Side-chain replacements in a minibinder against a 4,5-dioxygenase

A site built largely from loops, with charged and nonpolar side chains close together, asks a binder to cover greasy surface without stranding polar groups away from water. The target here, a 4,5-dioxygenase from Pseudomonadota, poses that problem beside a cluster of histidines. All structures and binding effects below are computed, and none is measured.

Target sequence: MPDQSTDAIESWHAHVYFSADTREPARALYDRVTASFRNVEMGRFHERPVGPHPMWSYQISFAPAAFTEIVPWLALNRGELDVFVHPNTGNGRADHSAHVMFLGKSYPLDLSIFSD

Starting binder, a helical protein of 63 residues: SRVWTPAEKQEAFEKLVARQRRFYRRIGEAAGASEGEIQAAMQSPRFMADVEEDLEAFLNANI

Structure prediction before any mutation:
Amino acid sequence: MPDQSTDAIESWHAHVYFSADTREPARALYDRVTASFRNVEMGRFHERPVGPHPMWSYQISFAPAAFTEIVPWLALNRGELDVFVHPNTGNGRADHSAHVMFLGKSYPLDLSIFSD
Amino acid sequence: SRVWTPAEKQEAFEKLVARQRRFYRRIGEAAGASEGEIQAAMQSPRFMADVEEDLEAFLNANI
């Protein structure tokens, strides 16, 4: 299979995973991200699984140019929280399977919504 | 800015209901809930709110 071009990447998502026991650290990290970066779009807190995610989460969305700022910052500052990072290439199934990256522990994702 | 047909939206909705039912069952069983308690939870307004939140995230490509 030939190499795919990174030009295909339209944006990135980082999903911060949390639970009832880690709600407060998750809120603290959310606030630190908004204080540290102006080039992100923050989603709301989901205190239930949504989409492919196996637990509670919120989304951080950013352009490819911001990747080298944001992902290393999350690696150093996420604390106890696990973070799922994926590109958006137009292929949602691949982006949530073949293209996944995890900061911390990795988790199986529910791919049933990507029926192709 | 994807355009969703009514059929595609219905299919997504049905898949997300099934996903939420699997989650509610898993949590209820872990907590020792009876079958009746699990079914009541799945018929609650909270369950449908969870499905609606899941559908909103999916349709807006916030996943």

Each candidate is made from the parent sequence, the best design so far, and compared with it. Replacements are always in the binder and are carried forward only when the prediction improves.

Does I63F, at the binder's C-terminus, improve binding, or is it a liability? Neither; it is predicted to be neutral. The ring keeps isoleucine's contacts with target P52 and F114 and adds G51 and I113, while the backbone gains a hydrogen bond to target H15. The extra contacts bring no clear benefit.

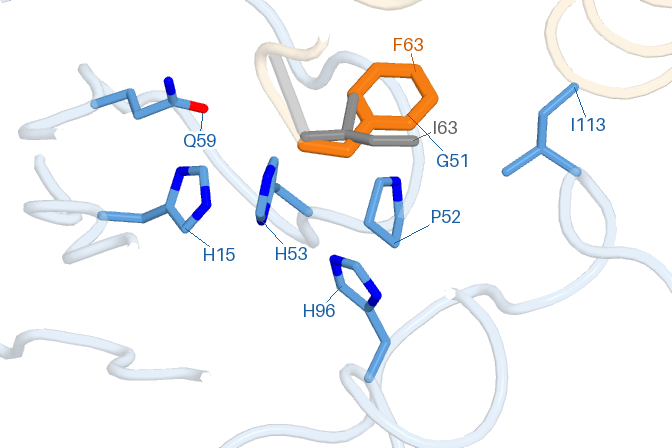
I63F near target G51, P52 and I113, with the old side chain gray, the new one orange and target residues blue. Throughout, dashed lines are the polar contacts of just the one model drawn; the text goes by what most predictions agree on, which may be fewer bonds.

How would you characterise the impact of I63W on the bound state? Its modelled stability is about the same. Tryptophan also reaches target G51 and I113, but backbone hydrogen bonds to target H13 and H96 disappear. Contacts shift elsewhere too, and gains may offset losses.

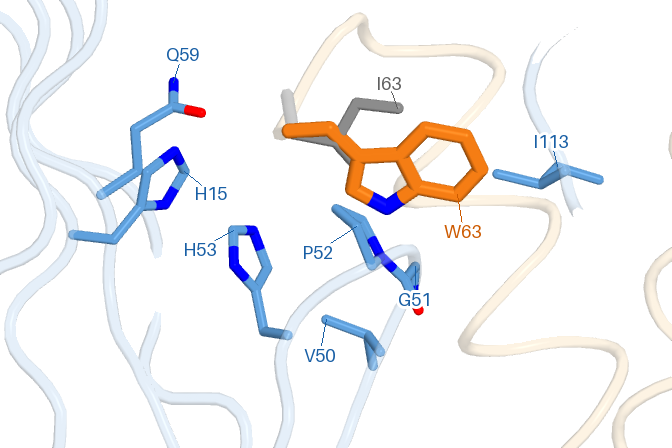
I63W beside target G51, P52, Q59 and I113.

If you introduce D54H in the third helix, does binding go down? Yes, it is predicted to drop. Aspartate lies against target V50 and hydrogen-bonds to the backbone of G51. The candidate cannot be placed reliably on the target, perhaps because a ring substitutes poorly for a compact carboxylate here.

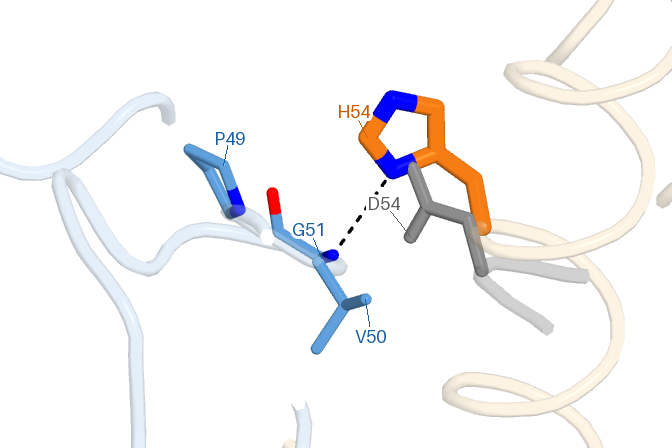
D54H beside target P49, V50 and G51.

Is the effect of A12I, in the first helix, on affinity positive, negative or null? Essentially null, by prediction. Neither side chain makes lasting contact with the target, so the added nonpolar surface probably goes unused.

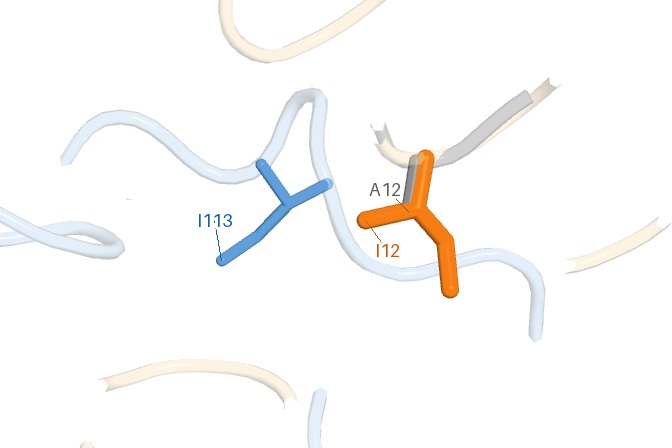
A12I, shown with target I113.

Do R19M in the first helix and D54Y and F58M in the third together improve, impair or maintain binding? They are expected to impair it. In the parent sequence, R19 pairs with target D110 and hydrogen-bonds to the backbone of G51 and H53, D54 holds the same loop, and F58 rests on target I113. No dependable binding arrangement emerges, and the blame cannot be divided among the three.

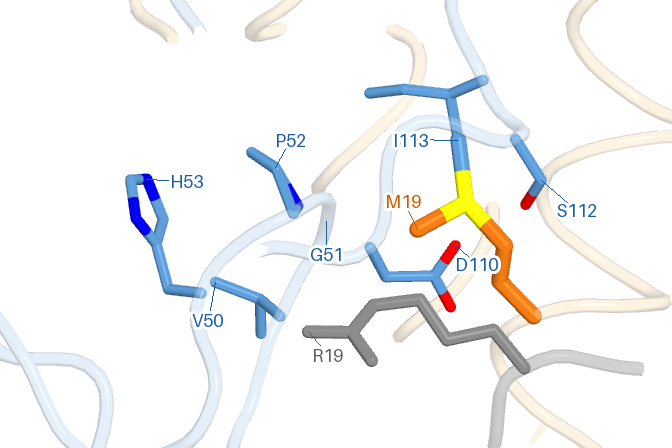
R19M near target G51, H53 and D110.

Do K15I and R19W in the first helix, together with D54H, compromise binding relative to the parent sequence? Yes, predicted binding is weaker. They remove the lysine lying against target I113 and both side chains that hydrogen-bond to target G51. The complex is too uncertain to show what the new residues touch.

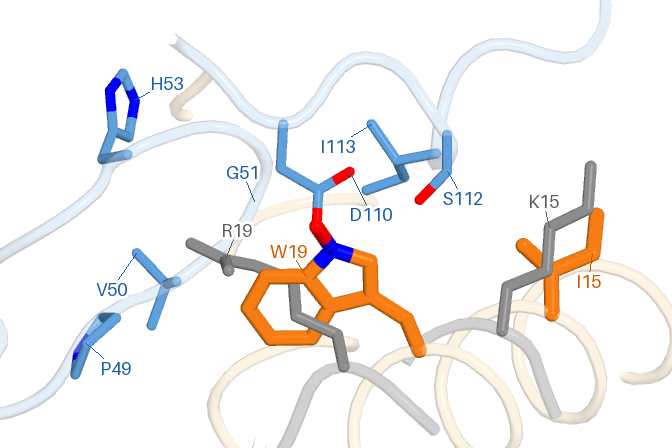
R19W and K15I near target G51, D110 and I113.

Does R19Y alone help binding, or is it a liability? It is a predicted liability. Arginine's salt bridge to target D110 and its bonds to the target backbone are given up, and no reliable placement results. A rigid aromatic ring may fit this space too poorly to compensate.

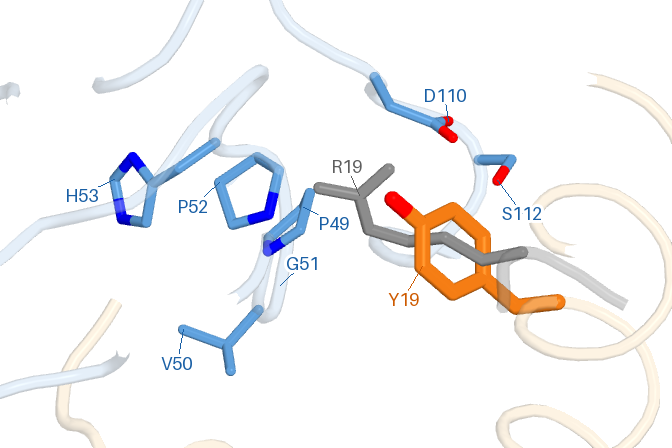
R19Y near target G51, H53 and D110.

What do Q43N, in the second helix, and I63L do to the bound state? Its computed stability hardly changes. Position 43 has no persistent target contact before or after. Leucine keeps the terminal contacts, reaches target I113 and adds a backbone hydrogen bond to H15, without evident gain.

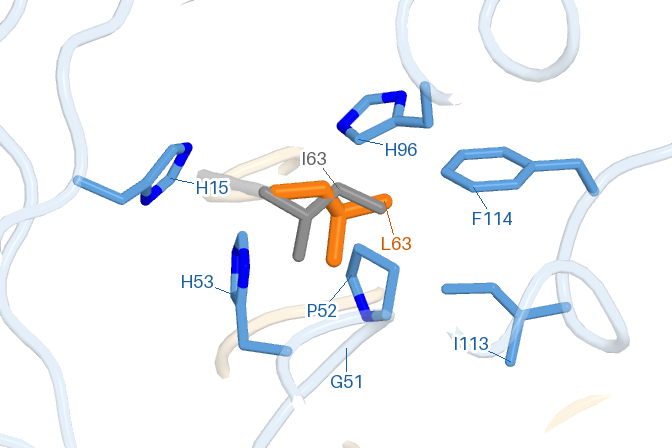
I63L beside target H15, P52, I113 and F114.

If you introduce I63L by itself, does binding go down? No, it is predicted to hold steady. Leucine makes the same contacts as in the previous candidate, which suggests that Q43N is not masking a benefit there.

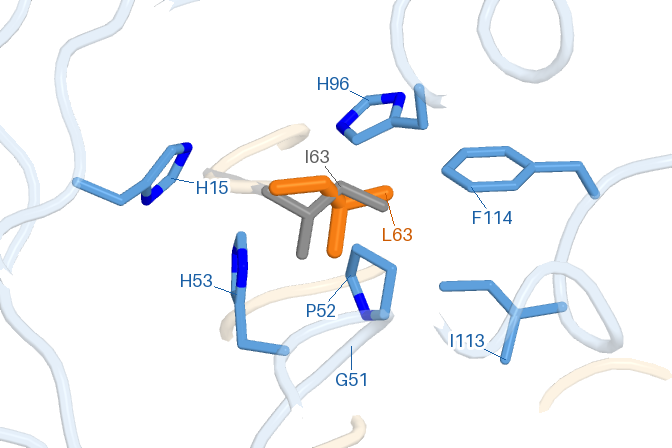
I63L with target P52, H96, I113 and F114.

Is the effect of A57L, in the third helix, on affinity positive, negative or null? Positive, and the predicted gain is large, so this candidate becomes the parent sequence. Alanine touches only target V50, whereas leucine spans V50 and H46, plausibly filling space that a methyl group leaves open. Binder F58 also reaches target F114, and binder D50 gains a backbone hydrogen bond to R48. The gain comes despite losses that include binder R22's salt bridge to target D110 and binder E53's hydrogen bond to H46.

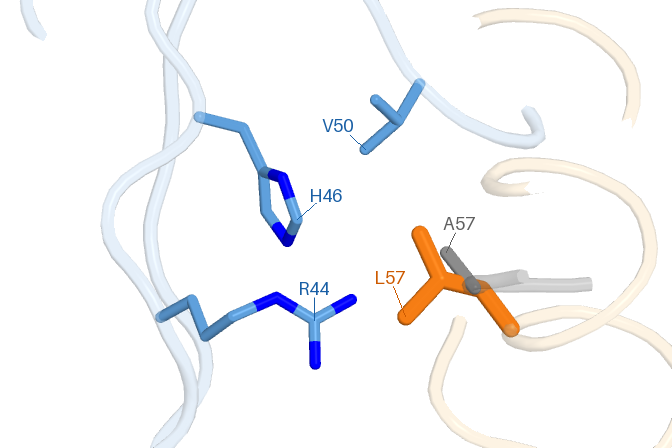
A57L beside target R44, H46 and V50.

Would you expect I63V to improve, impair or maintain binding? It is predicted to maintain it. The smaller valine stops leaning on target H96 but retains P52, F114 and the backbone hydrogen bonds, which may be enough. Binder R22 regains its salt bridge to target D110.

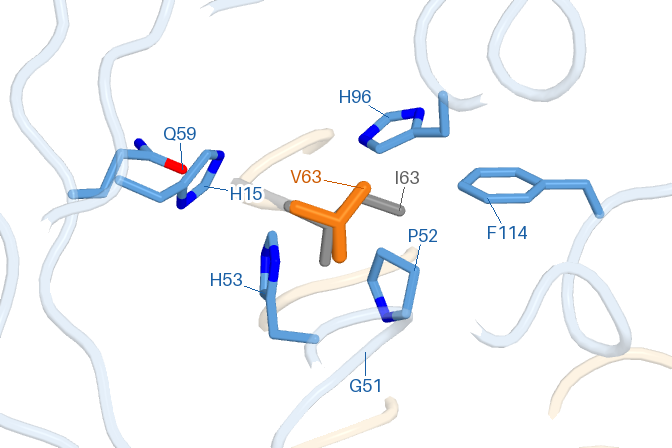
I63V beside target P52, H96 and F114.

Does I63F compromise binding now that the parent sequence carries L57? No, it is a predicted improvement and is kept. The ring adds target G51 and I113 to P52 and F114, while giving up side-chain contact with H96. Its backbone trades target H13 and Q59 for H53, binder R22 pairs with D110 again, and binder L57 loses H46. Broader nonpolar coverage may help, but the same replacement is neutral in the starting binder, so its value appears to depend on L57.

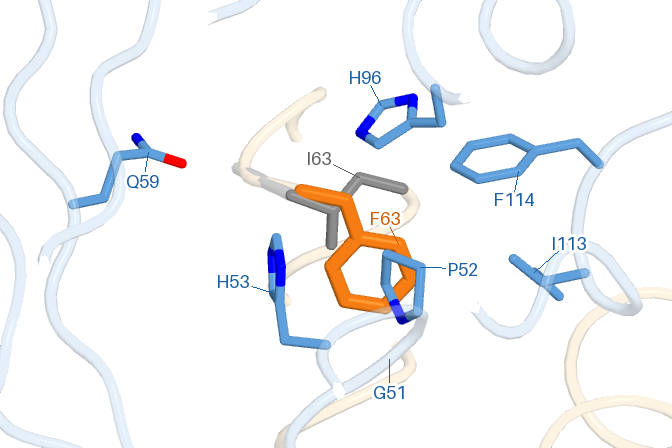
I63F among target G51, P52, I113 and F114.

Is L16F, in the first helix, an improvement or a liability? A liability, according to the prediction. Both side chains meet target I113, so the ring finds no new partner. Meanwhile binder R22 loses its bonds to target D110 and S112, suggesting that the extra bulk nudges the helix out of position.

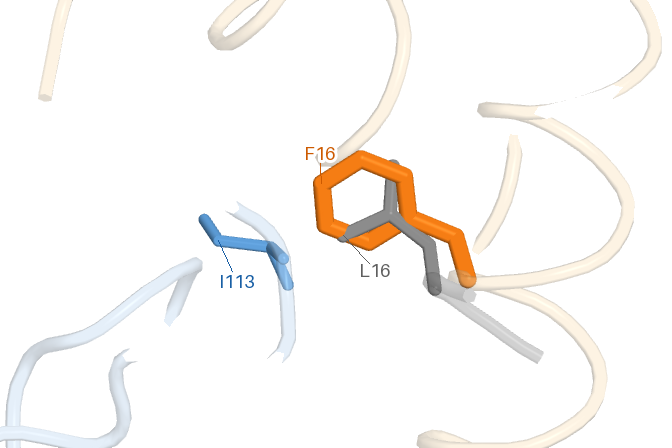
L16F beside target I113.

How does L16W affect the bound state? The modelled complex is greatly destabilised. Tryptophan reaches target G51 as well as I113, but binder R22 again loses both partners and binder K15 comes away from I113. A still larger ring seems to disturb its neighbours more.

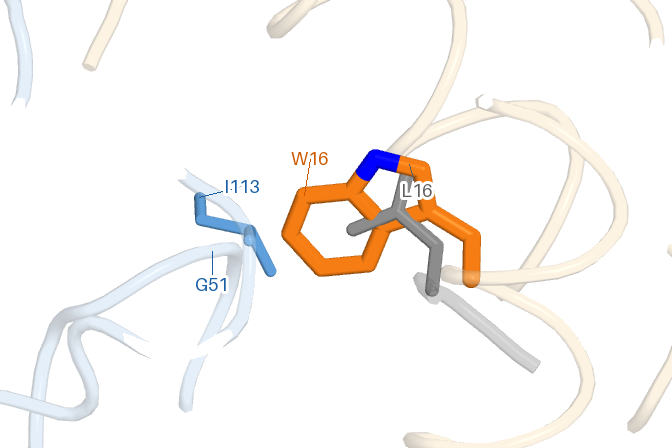
L16W beside target G51 and I113.

If you introduce R19I together with A61G in the binder's tail, does binding go down? No, it is predicted to go up, and both are carried forward. In this parent sequence, R19 hydrogen-bonds to the backbone of target P49, G51 and H53 but has no salt bridge to D110. Isoleucine instead nestles against target D110 and I113, so a compact branched side chain may suit the space. Position 61 only grazes target H13 either way, and neither replacement can be credited alone.

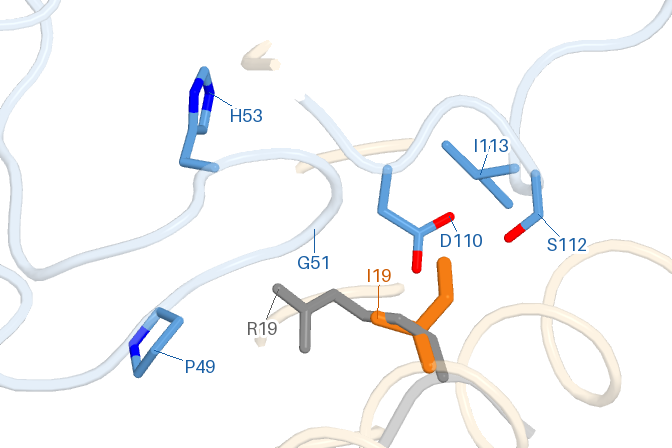
R19I near target G51, D110 and I113.

Is the effect of L57F on affinity positive, negative or null? The computed effect is negative. Leucine here touches target V50, and phenylalanine extends to R44 and H46 as well. Those contacts do not explain the decline, though the ring may be too bulky to sit comfortably.

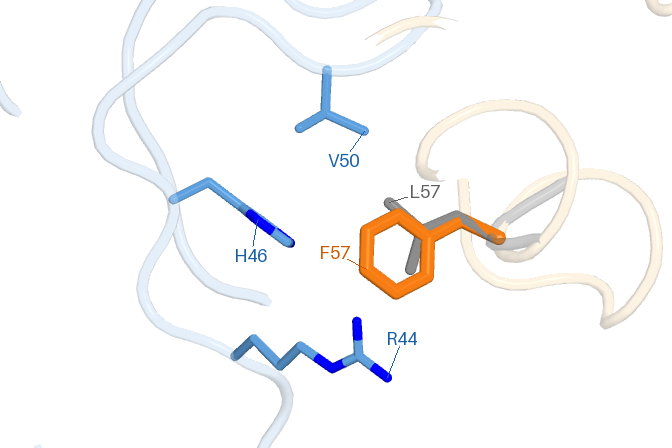
L57F beside target R44, H46 and V50.

Is E56T, in the third helix, likely to improve, impair or maintain binding? The prediction is that it maintains it. Glutamate's salt bridge to target R44 goes, and threonine makes no lasting contact. That charge pair seems to contribute little, as is common near solvent.

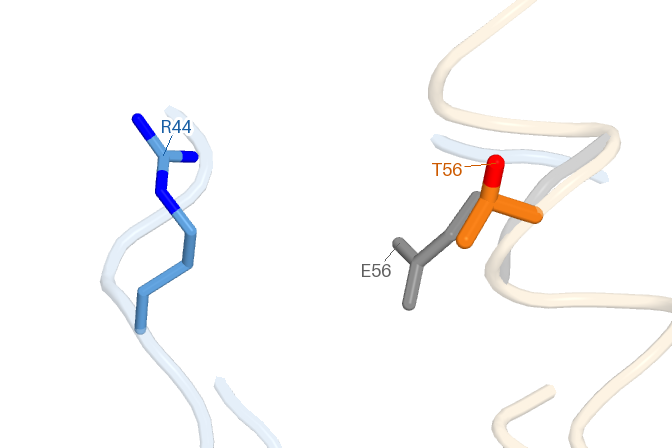
E56T, shown with target R44.

Do Q20N and F23V in the first helix, with N62E in the tail, compromise binding relative to the parent sequence? No, predicted binding improves, and all three are kept. Position 20 stays at the fringe, near target R48. Valine preserves contact with target P49, which binder I27 now also reaches, perhaps because the smaller residue makes room. Position 62 exchanges a hydrogen bond to target Q59 for glancing contact with H13, H15 and Q59, and binder E56 loses its salt bridge to R44. The contacts single out no one cause.

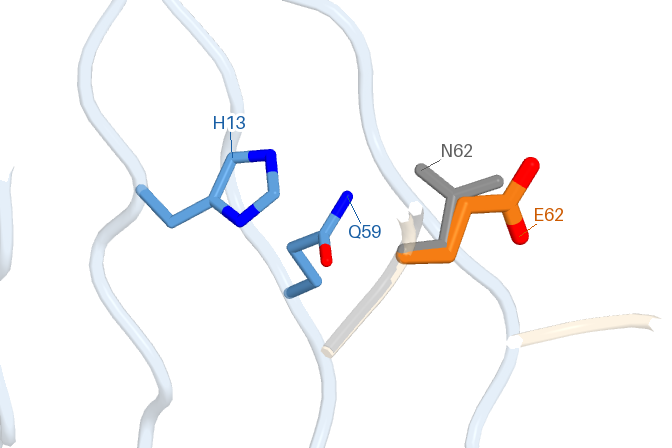
N62E near target H13 and Q59.

The best design overall carries R19I, Q20N, F23V, A57L, A61G, N62E and I63F. It is predicted to bind far better than the starting binder, and its interface is modelled with confidence.

Final sequence: SRVWTPAEKQEAFEKLVAINRRVYRRIGEAAGASEGEIQAAMQSPRFMADVEEDLELFLNGEF

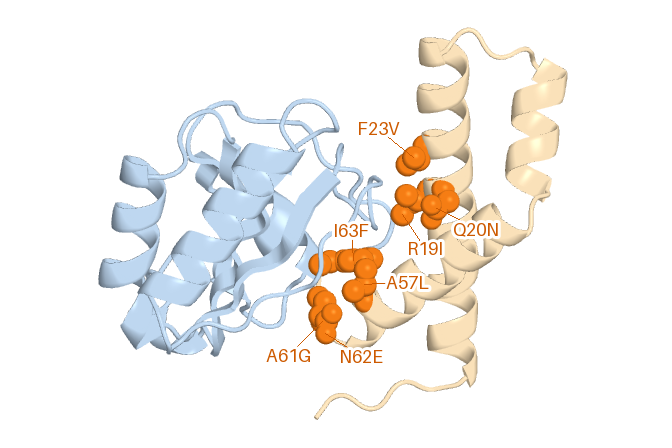
The whole final complex, with the target pale blue, the binder pale orange and side chains that differ from the start as orange spheres.

Against this target, the predictions favor nonpolar side chains of the right size. The clearest case is leucine at binder position 57, against target H46 and V50, where it outperforms both alanine and phenylalanine. With that leucine present, phenylalanine is preferred at position 63, covering target G51, P52, I113 and F114 while its backbone bonds to the histidine cluster. Binder K15, L16, I19 and F58 gather around target I113, and binder V23 and I27 cover P49, although I19 and V23 are supported only in combination with other replacements.

The favored design also matches the site's charges, with binder D50, E53 and D54 facing target R48, E53 also pairing with R44, and binder R22 holding target D110 and S112. The predictions argue for keeping aspartate at position 54 and against aromatic rings at 16, 19, 54 and 57, while the replacements tried at 12, 43 and 56 matter little. Extra contacts alone are a poor guide, since a larger side chain can touch more of the target while its neighbours lose their hold.